Student: Which surface of the target, muscle M-line assembly protein unc-89, does this 77-residue minibinder cover?
Target: MSRFQKAPAKPAVGKGAPEPAAKKEQGKGEAPVFDVCLPPKQEVVELSGVDFKVKIKGTQPIEVKWTFDGEPLDIDNNVNLEYEVDEDAGEYKLIITEASLDSDSGIYRCIAKNDYGEVFSECDLLLEEMPEHVKQALSEFNKK
Starting binder: SMSEAERLALIKAKIHDMGAGIIYLLIEYQDLRENGEDASAVKAQVRKDLSDAMKLAKDSGLTEVYPFIDMLASKVQ

Modelled complex:
Amino acid sequence: MSRFQKAPAKPAVGKGAPEPAAKKEQGKGEAPVFDVCLPPKQEVVELSGVDFKVKIKGTQPIEVKWTFDGEPLDIDNNVNLEYEVDEDAGEYKLIITEASLDSDSGIYRCIAKNDYGEVFSECDLLLEEMPEHVKQALSEFNKK
Amino acid sequence: SMSEAERLALIKAKIHDMGAGIIYLLIEYQDLRENGEDASAVKAQVRKDLSDAMKLAKDSGLTEVYPFIDMLASKVQ
């Protein structure tokens, strides 16, 4: 039973006698903080790309999650979302490739968590309708 | 007299008009590229018009149109 093990063990390779159930390190870590936050509001014309960029500092590992209107975003299974991570720089960028007026307006939240705390930053995305003559031109371009 | 909001709305409309013009140039650019023809003059015009649109947007503080202009820029190689 893993909760009775005292070690963060070196597994089959380690020959030492590690502590069976690893205790979390205490007192030296830092909770996550946003060095760059999301803007509180972002206004964008529909059908454009939208970026949500943050910079996060704190004791690794840091788990980063994104929600839309309180629901988890399934980034890996959404073709309209791209996700760029530079862990060494602590930079995370969520991209909506083509924002839909009907479905993508709302509150995007970035949640960062480690063993020492949890913080979030959020942005209200407000989408504007694209003028019809621009939509017509894009429609013609996309037929190519 | 025209309010600041009305002035910004007119500038935004101009940027959208410029964007539509850029899109039609991008259609021409894409056709030339696909046919193996020289597209350098059209490409230069697209880049100039993109630069002009971005300058107008920045000078006016219209940050909501930056992604629209960037999306158009991504379509020229």

Tutor: It covers a helix near the end of the target chain, plus neighbouring strands and loops. Binder helix 1 runs along target P131, H133, A137, L138 and F141, with salt bridges to E128 and K144. Binder helix 3 meets target E43, V44, M130, V134, L138 and F141. All structures and binding effects here come from computer models, not measurements.

Student: Is Q30→R, in binder helix 1, predicted to weaken or strengthen binding?

Tutor: Neither; it's steady. Q30 rests against target F141. Arginine keeps that contact, hydrogen-bonds to the F141 backbone and reaches target K144. Bringing a positive charge near lysine may offset the new bond. The starting design remains the current lead.

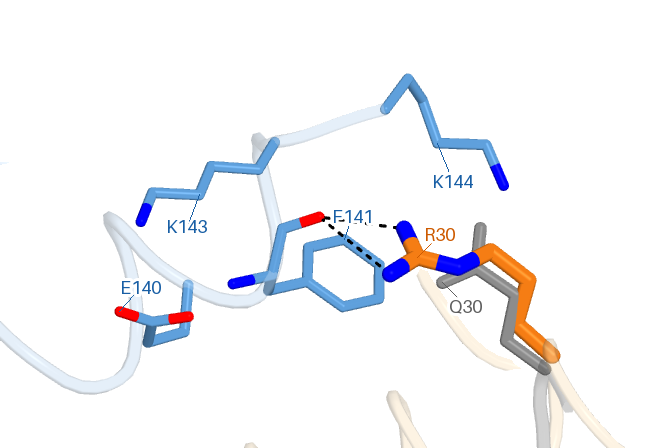
Q30→R near target F141 and K144, with the old side chain gray, the new one orange and target residues blue. Dashes in these pictures mark polar contacts in a single prediction; the text goes by what most predictions agree on, which may be fewer bonds.

Student: Tell me whether D31→E, next door, leaves predicted binding better or worse.

Tutor: Neither; it looks about equal. Binder D31 forms a salt bridge with target K144, while the longer glutamate finds no stable partner. That bridge seems to contribute little, but the current lead keeps D31.

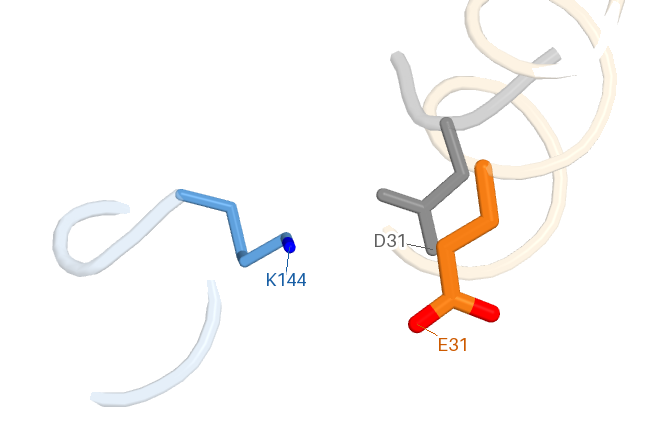
D31→E beside target K144.

Student: Can I27→V with P67→K be regarded as beneficial in the model?

Tutor: No, the pair is highly detrimental. Binder I27, in helix 1, lies against target E140, F141 and K144, and P67, in helix 3, against V44. The variant has no reliable placement, so its contacts are unknown. Valine offers less nonpolar surface and lysine puts a charge where a compact ring sat, but neither can be blamed alone. Both are discarded.

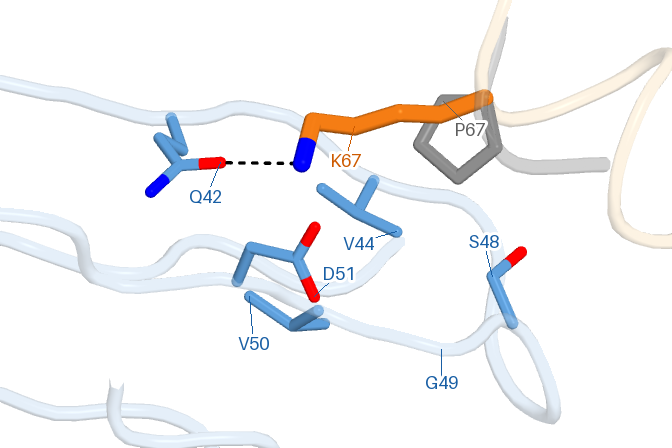
P67→K near target V44, S48 and G49.

Student: Does the H16→Y variant retain less predicted affinity than the current lead?

Tutor: No, it holds more. In binder helix 1, H16 touches target P131. Tyrosine keeps that contact, extends to V45 and V134, and hydrogen-bonds to E128. Its larger ring probably fills the nonpolar space between the target's strand and helix better. This becomes the current lead.

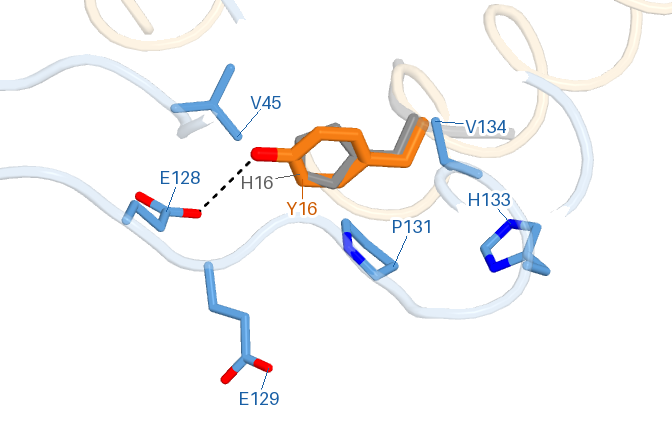
H16→Y among target V45, E128, P131 and V134.

Student: What's the likely effect of L26→R with Q30→L, both in helix 1?

Tutor: Likely no real change. Binder R26 still leans on target F141, presumably using its hydrocarbon stem, while L30 only grazes F141 and K144. Binder A20, I23 and K75 gain contacts along the target helix, but hydrogen bonds from Y16 to target E128 and from E64 to the target V45 backbone disappear. These shifts may cancel, and neither mutation is kept.

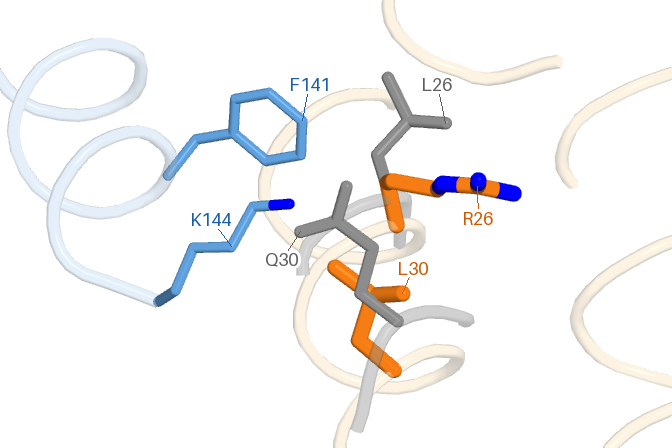
L26→R and Q30→L near target F141 and K144.

Student: Are I23→K and L72→R together expected to weaken or strengthen binding?

Tutor: They weaken it greatly. Binder I23, in helix 1, sits against target A137 and L138, and L72, in helix 3, just brushes L138. The variant cannot be placed with confidence. Burying charges by this nonpolar patch would be costly, and the binder's own fold might suffer, though the two effects can't be separated. The current lead stands.

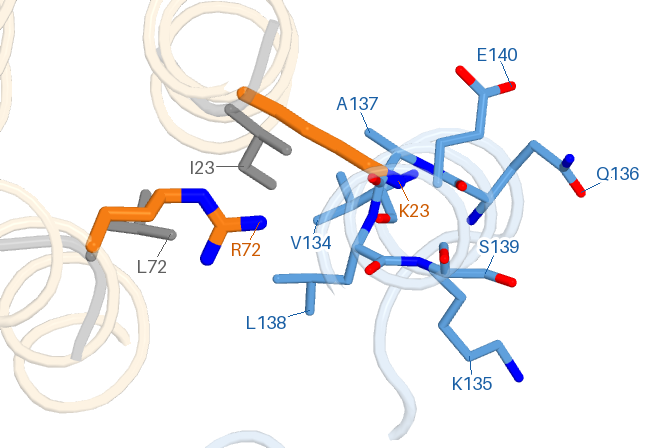
I23→K and L72→R near target A137 and L138, with the variant laid onto the earlier design's pose.

Student: Tell me whether L26→V with E64→T is predicted to bind better or worse.

Tutor: Neither; about equal. Valine still reaches target F141. In binder helix 3, E64 lies close to the like charges of target E43 and E128. Threonine removes that charge, touches E43 and V44, and preserves the backbone hydrogen bond to V45. Any relief from repulsion doesn't show in this pairing, so neither mutation is adopted.

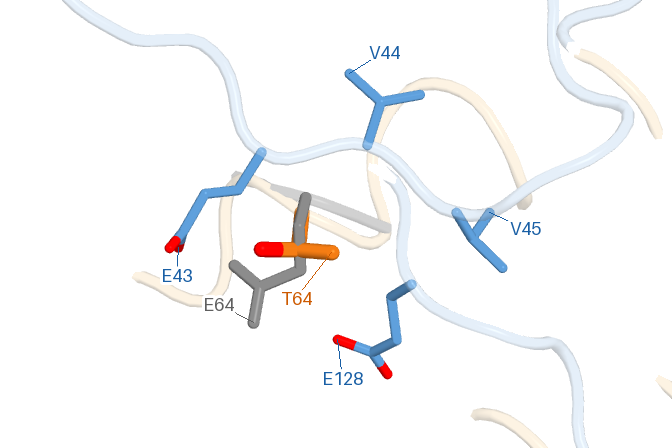
E64→T near target E43, V44, V45 and E128.

Student: With Y16 in place, can Q30→R be regarded as beneficial?

Tutor: No, it is predicted to be inconsequential. Arginine again keeps glutamine's contact with target F141, adds a bond to its backbone and touches K144. An extra hydrogen bond need not help, since polar groups give up water to form it. Q30 stays.

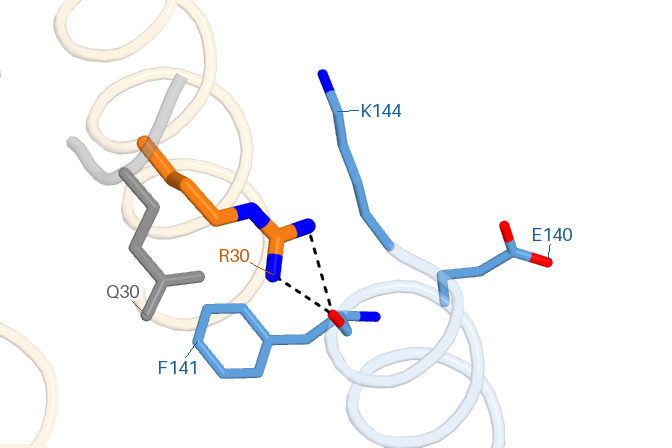
Q30→R near target E140, F141 and K144.

Student: Does the E34→D variant retain less modelled affinity than the current lead?

Tutor: No, it retains about the same. At this position in binder helix 1, both acids only skim target K144, so shortening the side chain probably matters little. Binder Y16 also loses its hydrogen bond to target E128 without evident cost. E34 stays.

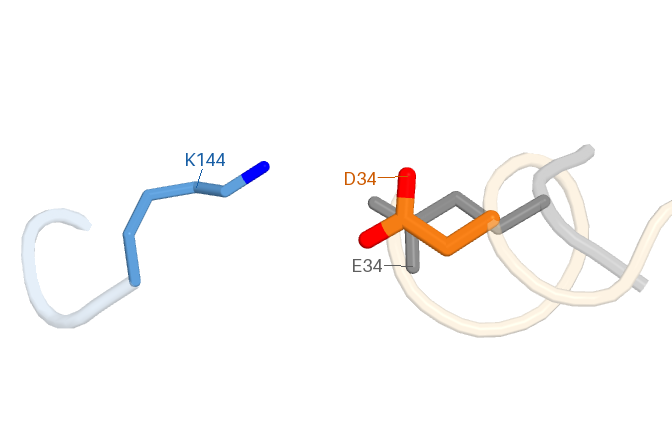
E34→D near target K144.

Student: What's the likely effect of P67→N?

Tutor: Likely no real change. Binder P67 touches target V44, whereas asparagine has no lasting contact. Binder I23 gains target F141, while M71 loses L138 and E64 loses its backbone bond to V45. This design apparently tolerates a small polar residue here, but the current lead keeps proline.

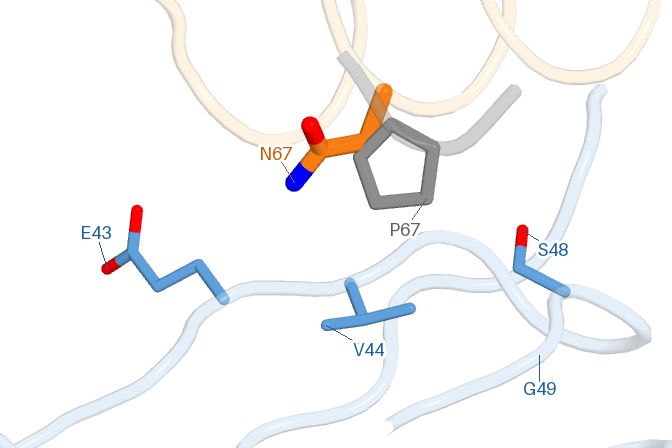
P67→N near target V44, S48 and G49.

Student: Is I23→V predicted to weaken or strengthen binding?

Tutor: Neither; it's steady. Valine keeps isoleucine's contacts with target A137 and L138 and also meets F141. A slightly smaller branched, nonpolar side chain seems to suit this patch equally well. I23 stays.

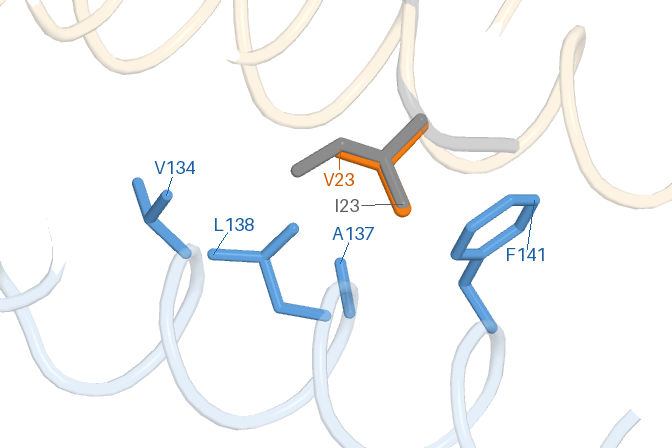
I23→V among target A137, L138 and F141.

Student: Tell me whether Y16→R leaves predicted binding better or worse.

Tutor: Worse. Arginine makes a salt bridge with target E128 and still touches P131, but gives up tyrosine's contacts with V45 and V134. Binder E64 also loses its backbone bond to V45. The charge pair apparently can't replace the ring's nonpolar fit, so Y16 stays.

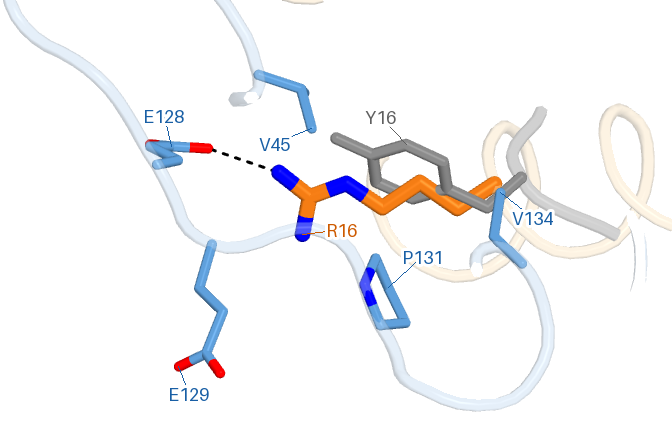
Y16→R among target V45, E128, P131 and V134.

Student: Can E64→A be regarded as beneficial in the model?

Tutor: Yes, it is beneficial. Alanine keeps the contact with target E43 and the backbone bond to V45, without a negative charge beside E43 and E128. Reduced repulsion is plausible, but threonine also removed the charge and, alongside L26→V, gave no gain, so alanine's small size or liking for helices may matter too. The gain comes despite losing the bond from binder Y16 to target E128. This is now the current lead.

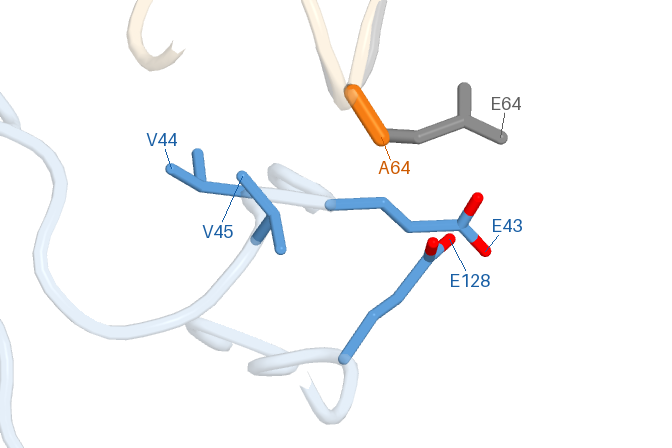
E64→A near target E43, V45 and E128.

Student: On that background, does the D31→E variant retain less predicted affinity?

Tutor: No, it retains about the same. Once more, aspartate's salt bridge to target K144 vanishes and glutamate makes no lasting replacement. Pairing with a flexible lysine at the end of the target chain may be worth little. D31 stays.

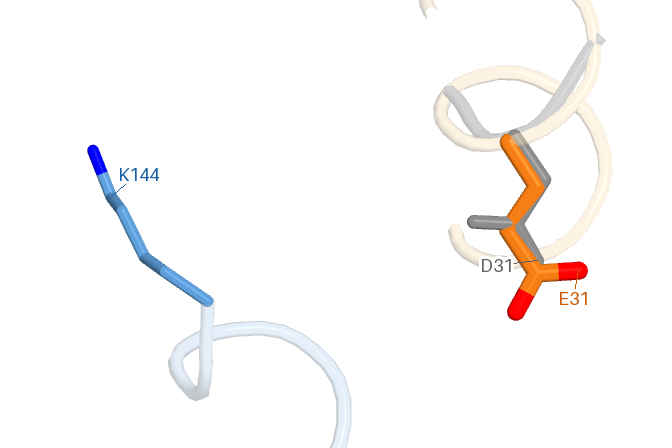
D31→E beside target K144.

Student: What's the likely effect of Y16→R with A64 present?

Tutor: Likely a large loss in binding. Arginine again pairs with target E128 and touches P131 while abandoning V45 and V134. This time binder F68 also loses V45. That supports the value of nonpolar contact here, and the current lead keeps tyrosine.

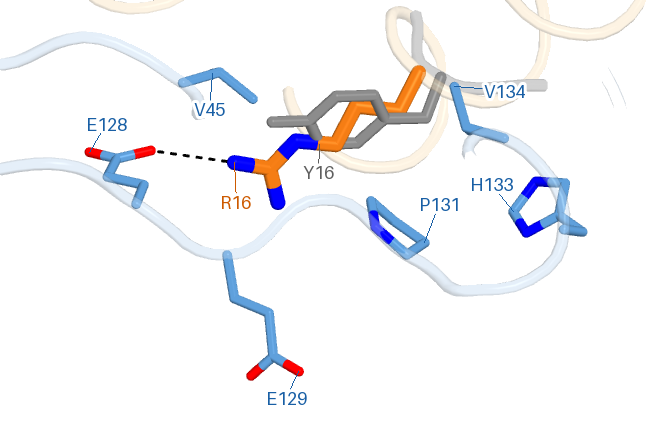
Y16→R near target V45, E128, P131 and V134.

Student: Are G19→L and A64→E together expected to weaken or strengthen binding?

Tutor: They strengthen it, and the variant becomes the current lead. Neither glycine nor leucine at binder position 19, in helix 1, makes steady target contact. The restored E64 touches target V44 and E128 and keeps the backbone bond to V45, though its charge is again near E128. Elsewhere, binder Y16 gains target M130, A20 gains V134 and I23 gains F141, while M71 loses L138 and F68 loses a hydrogen bond to S48.

This variant differs from the earlier Y16 lead only by L19, and surpasses a design that had already beaten that lead. That points to leucine, perhaps because replacing flexible glycine steadies the helix. Its own contacts don't explain the gain.

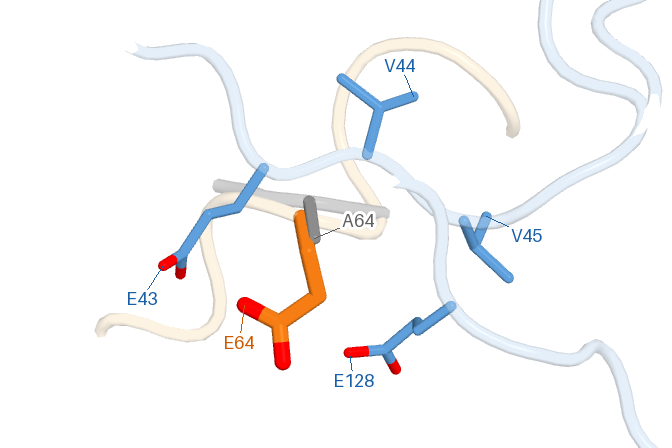
A64→E near target V44, V45 and E128.

Student: Tell me whether Q30→R with P67→N leaves predicted binding better or worse.

Tutor: Far worse. Binder R30 keeps the contact with target F141 and bonds to its backbone, while N67 gives up proline's contact with V44. Binder Y16 also loses target V45 and M130, and D31 loses its salt bridge to K144. Each mutation was harmless in earlier designs, so tolerance seems to depend on context. Neither is kept.

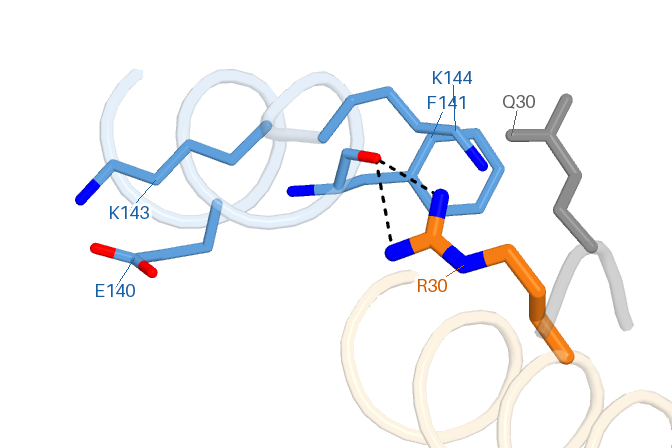
Q30→R near target E140, F141 and K144.

Student: Can Q30→R alone be regarded as beneficial on the current lead?

Tutor: No, it is predicted to be inconsequential. Arginine again adds the bond to the target F141 backbone and a contact with K144, while binder I23 loses F141. Q30 stays. The preceding loss therefore probably comes from P67→N, alone on this background or in combination with arginine.

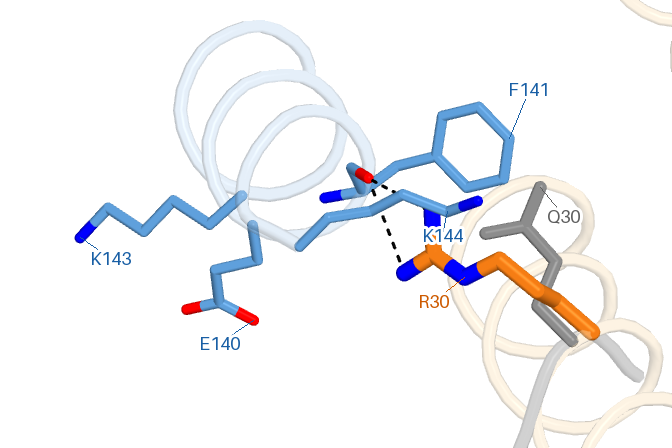
Q30→R near target F141, K143 and K144.

Student: Which design is best overall?

Tutor: The one carrying H16→Y and G19→L, with position 64 back at glutamate. It is predicted to bind far better than the start, with a confidently modelled interface.
Final binder: SMSEAERLALIKAKIYDMLAGIIYLLIEYQDLRENGEDASAVKAQVRKDLSDAMKLAKDSGLTEVYPFIDMLASKVQ

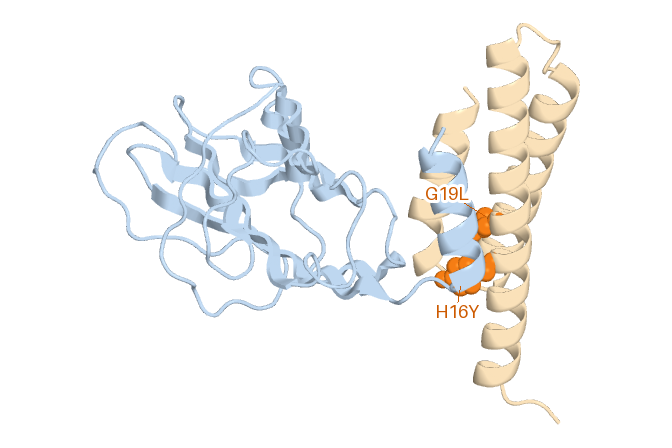
The whole final complex, with the target pale blue, the binder pale orange and side chains that differ from the start as orange spheres.

Student: So what does this target want from a binder?

Tutor: The predictions favor nonpolar coverage of its helix and the adjoining strand and loops. The clearest preference is tyrosine at binder position 16, against target V45, M130, P131 and V134. Histidine does less well, and arginine is worth avoiding despite its salt bridge.

Binder position 23 accepts isoleucine or valine against target A137, L138 and F141. I27 covers target E140 and F141, and F68 spans V45, L47, S48, M130, V134 and L138, although neither is changed on its own. Leucine appears preferable to glycine at binder position 19, probably for helix stability. At 64, alanine helps in one background, yet glutamate is compatible with the best design, and both allow the backbone bond to target V45.

Keeping binder P67 against target V44 looks safest, as does avoiding I27→V with P67→K, or charges at 23 and 72 together. The polar changes at binder positions 30, 31 and 34, near target K144, bring no predicted gain.